Q: What is the target?

A: A Nocardia protein of the homoserine O-acetyltransferase/O-succinyltransferase family, or possibly one domain of it.

Q: Where is the site, and what are the starting sequences?

A: The site spans the target's N-terminal strand, nearby loops and helices, including one near the C-terminus. The binder is an 89-residue minibinder. Every structure and binding effect here is predicted by computer, not measured.

Target: MAVTFFGIDPLRASIDVDWPALAAMDALIISGSEPKAADIAAEPSLAVVDRILRDCSGAASLLFSCQSAHAALHLLHGLERHRLPYRAHGAFDHWVHGAALDRMGGVQPGAHPGTALVEGLATPVRVTHSRWNAMTSADLREAGVDILLDSEEAEWHLATGPDGLRHVFLQGHPEYLPDTMAREHRRDLRRWLSDPMRPFPAIPSRYFPHDTEQTLLDLAVRLRTTFDPTLLDGFPLPTHHSEVMADWTADAEVFFANWIRAVAQARSTSTTPAAPAPQPIPSI

Starting binder: DDDDEEEEEEELEEDEKKIDEEFEELEKKVDDGQDVDIGPFSLTFELLDPNISPKEAARVWRRYKRKQGYRPERVNQLLERLRERRERQ

Q: Each round changes the best binder so far, the parent. Is E8Q+T44V deleterious to binding?

A: Yes, it is predicted to be deleterious. E8Q removes a charge from the binder's first helix, and T44V swaps a hydroxyl for a methyl on its strand. Neither this variant nor the starting binder has a reliable placement on the target, so contacts cannot explain the loss.

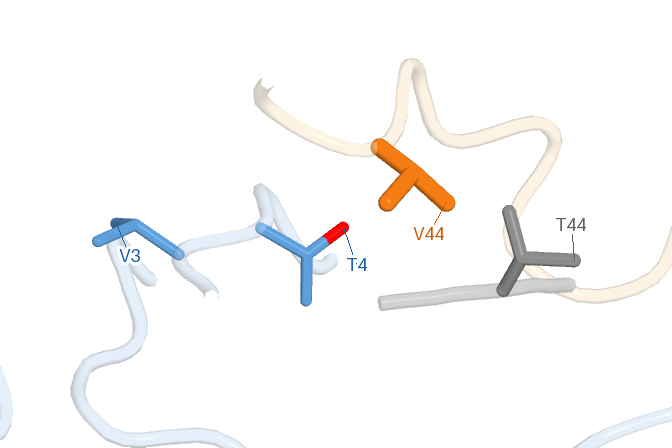
T44V near target V3 and T4, with the old binder laid onto the new pose and, as in every close-up, the old side chain gray, the new one orange and target residues blue. These views use one predicted model apiece and draw its polar contacts as dashes; the text goes by what most predictions agree on, which may be fewer bonds.

Q: Does L48M favour binding or disfavour it?

A: Neither, the prediction suggests. This strand position stays hydrophobic with a more flexible side chain, and the pose remains uncertain. The parent stands.

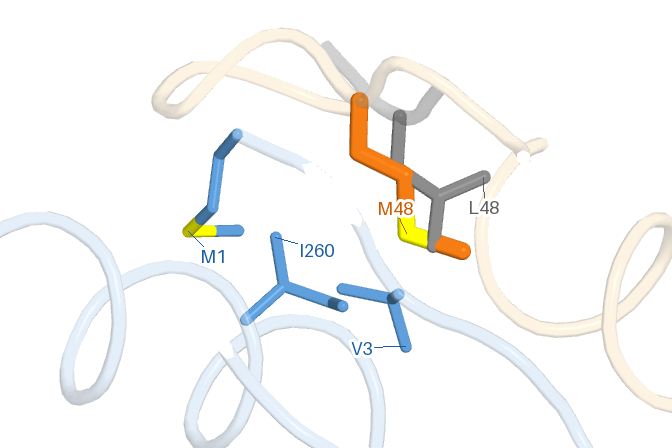
L48M with target M1, V3 and I260.

Q: Would W61N make the binder better?

A: Probably not; it looks worse in the model. A large aromatic in the binder's second helix becomes small and polar. That may sacrifice useful hydrophobic surface, but there is no dependable pose to confirm it.

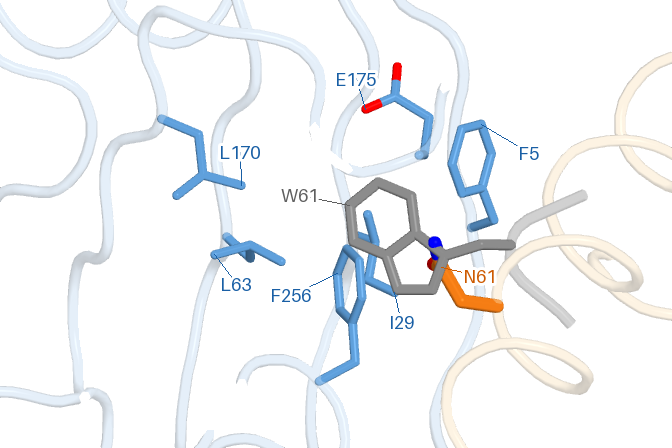
W61N with target F5, I29, L170 and F256.

Q: Could F41Q+A57R boost binding?

A: No, it is predicted to reduce binding. A binder loop loses an aromatic ring, and the second helix gains a long, charged side chain. With the pose still unsettled, neither can be singled out. The starting binder remains the parent.

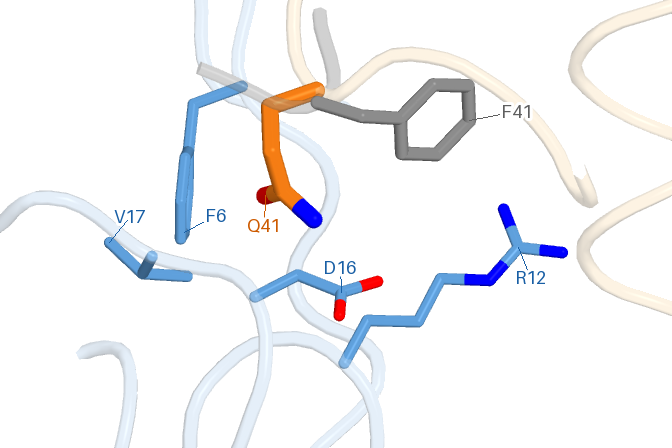
F41Q with target F6, R12, D16 and V17.

Q: Briefly: Y64E and binding?

A: It is predicted to improve it. A credible pose now appears, with E64, in the second helix, resting against target F5. A carboxylate is no obvious partner for phenylalanine, so the benefit may come from removing tyrosine's bulk and letting the helix settle. Y64E is carried forward.

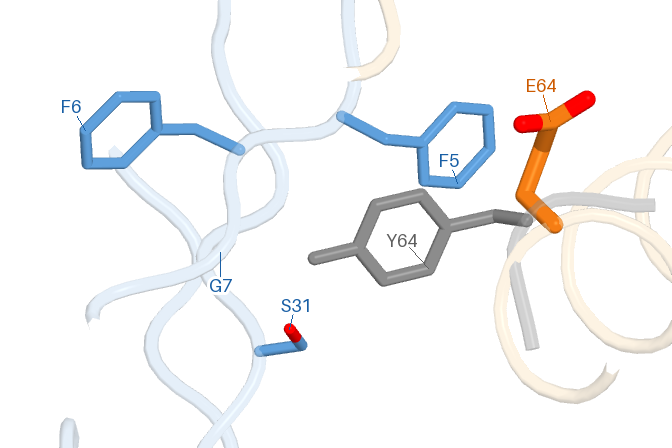
Y64E with target F5, F6, G7 and S31.

Q: What verdict would you give K55E+W61Y?

A: Strongly unfavourable; predicted binding falls sharply. In the parent, W61 nestles among target F5, I29, L63, L170, E175 and F256, while K55, on the same helix, touches target E253. The variant has no trustworthy pose. Tyrosine may underfill that largely hydrophobic pocket, and E55 may repel E253, but the two effects cannot be separated. Both changes are dropped.

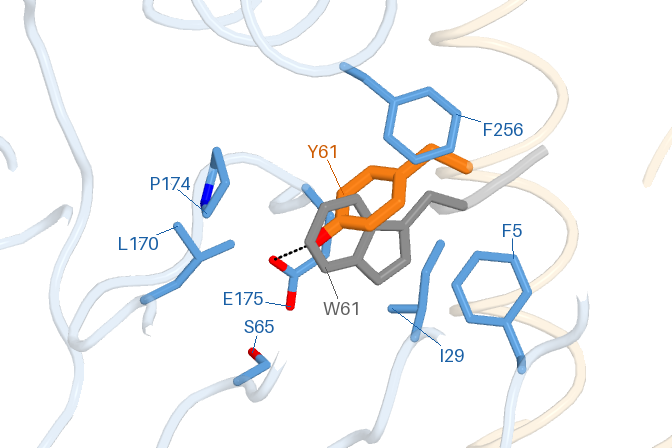
W61Y with target F5, I29, L170, E175 and F256.

Q: Is A58F+K65D deleterious?

A: No; it is predicted to be advantageous. Both changes lie in the second helix. A58 touches only target E253, whereas F58 also reaches P174, E175, A252 and F256. D65 stays against target E175, as K65 does, but brings like charges together, which hardly explains a gain.

The pose also moves: binder E16 forms a salt bridge with target R183, while binder P54 leaves E253 and binder Q68 loses a backbone hydrogen bond involving target R12. Neither change can take sole credit, and both enter the parent.

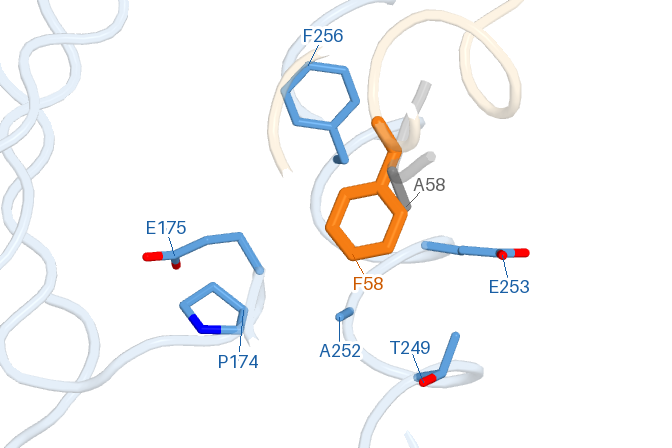
A58F with target P174, E175, A252, E253 and F256.

Q: Does L43N+P72R favour binding or disfavour it?

A: It favours it, by prediction. On the strand, N43 keeps leucine's contacts with target F6 and V17 but loses V48. In the second helix, P72 has no lasting contact, and R72 only grazes target D9. These contacts explain little. Replacing proline might steady the helix, and arginine suits an acidic neighbour, but both ideas are inference. The pair is kept.

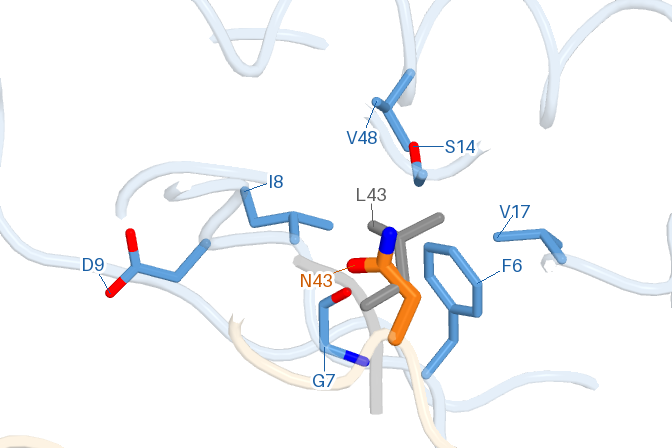
L43N with target F6, V17 and V48.

Q: Would L48T+R62K make the binder better?

A: Probably not; it looks unchanged in the model. L48 lies against target V3 and F5 and shares a backbone hydrogen bond with V3, all of which T48 gives up. In the second helix, K62 keeps both arginine's charge and its contacts with target E175 and L177. The pose shifts, and binder N43 and F45 lose packing too. The contacts do not explain why so much loss costs so little. The parent stays.

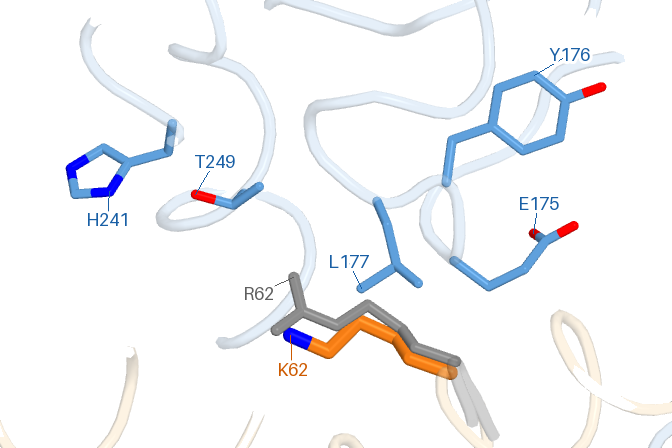
R62K with target E175, Y176 and L177.

Q: Could E9K+Q68F boost binding?

A: Yes, it is expected to boost it. In the first helix, E9 merely brushes target T239, whereas K9 hydrogen-bonds to its backbone, as a lysine amine can with a carbonyl. In the second, Q68 skims target G7 and S31, while F68 lays its ring along F5, G7, I8 and D9. Binder D65 also gains target F5, and binder F45 loses target L22. Either change could contribute, and both are carried forward.

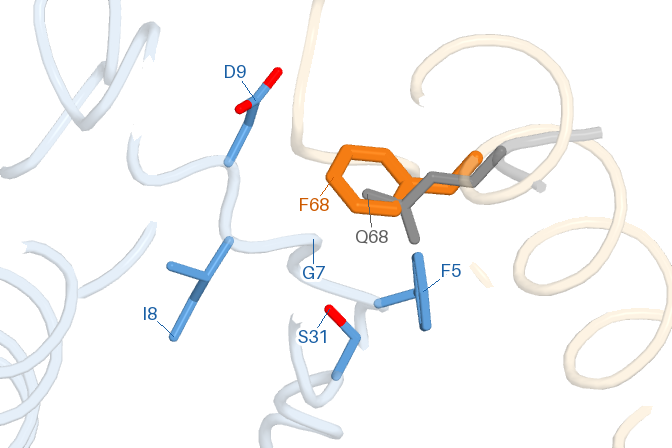
Q68F with target F5, G7, I8, D9 and S31.

Q: Briefly: F58G and binding?

A: It improves it, according to the prediction. The ring's packing against target P174, E175, A252, E253 and F256 gives way to faint contact with the last two. But the binder repositions: its T44 and E46 form backbone hydrogen bonds with target F5 and V3, and its E5 meets target H240. Binder W61 loses target I29, and binder D65 loses F5.

Removing the ring may let the two strands pair more fully. It also cautions against crediting phenylalanine for the earlier A58F+K65D gain. G58 joins the parent.

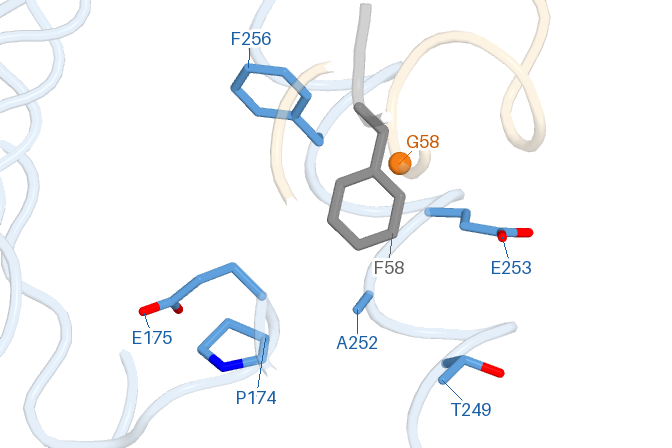
F58G with target P174, E175, A252, E253 and F256.

Q: What verdict would you give N43D+R72F?

A: Neutral; predicted binding is flat. D43 keeps target F6 but loses T4. R72 hydrogen-bonds to the backbone of target I8 and touches S33, while F72 packs against D9 and P10 instead. Elsewhere, binder E5 gains a hydrogen bond to target H240, and binder I38 a backbone hydrogen bond involving R12. Gains and losses may cancel, and the parent is retained.

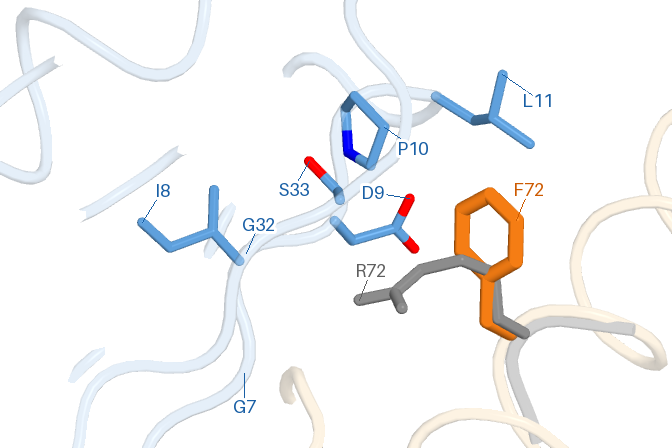
R72F with target I8, D9, P10 and S33.

Q: Is E46K deleterious?

A: No, it is predicted to be neutral. Both residues pair with the backbone of target V3 and touch F5. Main-chain pairing needs no particular charge, which probably explains the tolerance. Binder G39 and R72 lose their hydrogen bonds with target R12 and I8, at no clear cost. E46 stays.

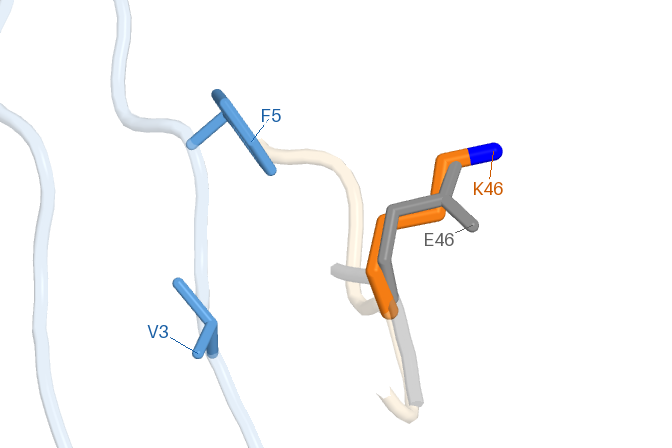
E46K with target V3 and F5.

Q: Does F68R favour binding or disfavour it?

A: Neither, it seems from the model. F68 covers target F5, F6 and G7, whereas R68 touches and hydrogen-bonds to S31. Binder F41 loses target D9, and binder S42 its backbone pairing with G7. The new polar contact may offset these losses, so a ring does not appear essential here. F68 stays.

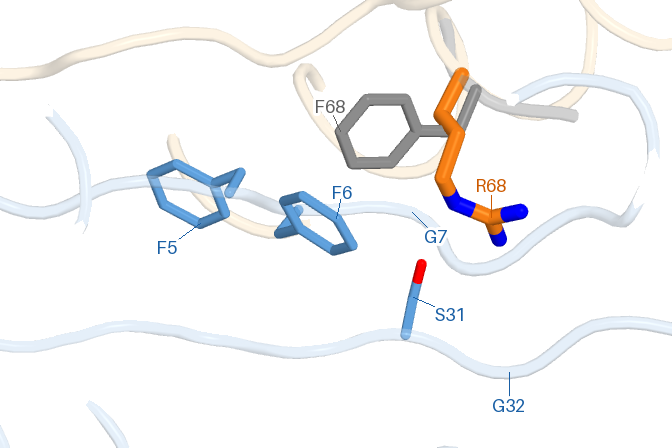
F68R with target F5, F6, G7 and S31.

Q: Which design is best overall?

A: The parent formed by F58G, which carries E9K+L43N+A58G+Y64E+K65D+Q68F+P72R relative to the start. It is predicted to bind far better, with a confidently modelled interface.

Final binder: DDDDEEEEKEELEEDEKKIDEEFEELEKKVDDGQDVDIGPFSNTFELLDPNISPKEAGRVWRREDRKFGYRRERVNQLLERLRERRERQ

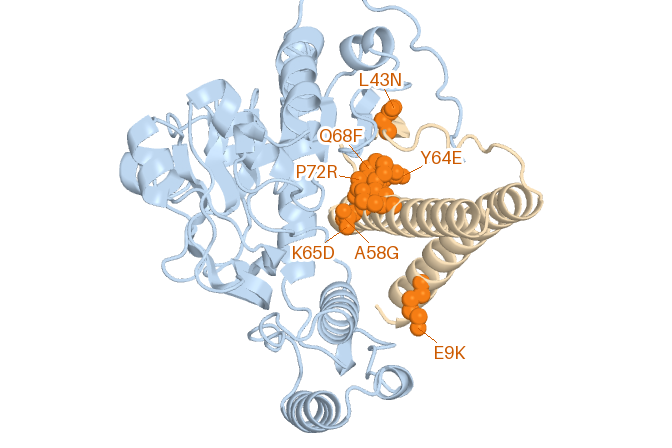
The whole final complex, with the target pale blue, the binder pale orange and side chains that differ from the start as orange spheres.

Q: What does this target want from a binder?

A: The predictions favour a strand paired with the target's N-terminal strand, beside a helix that covers a hydrophobic patch. Binder S42, T44, E46 and L48 pair through their backbones with target G7, F5, V3 and M1. Position 46 accepts either charge.

On the helix, they favour tryptophan at 61, against target F5, L170, F255 and F256; both variants that replace it fare worse, one without a reliable parent pose and the other alongside a second change. Glycine is preferred to phenylalanine at 58, and glutamate to tyrosine at 64. Position 68 takes phenylalanine or arginine.

Around that core, binder R62 and R66 form modelled salt bridges with target E253 and D179, and binder K9 and R72 hydrogen-bond to the target's backbone, though their individual worth is not isolated. The predictions argue for avoiding a smaller residue at 61, bulky rings at 58 and 64, and possibly an acid at 55, near target E253.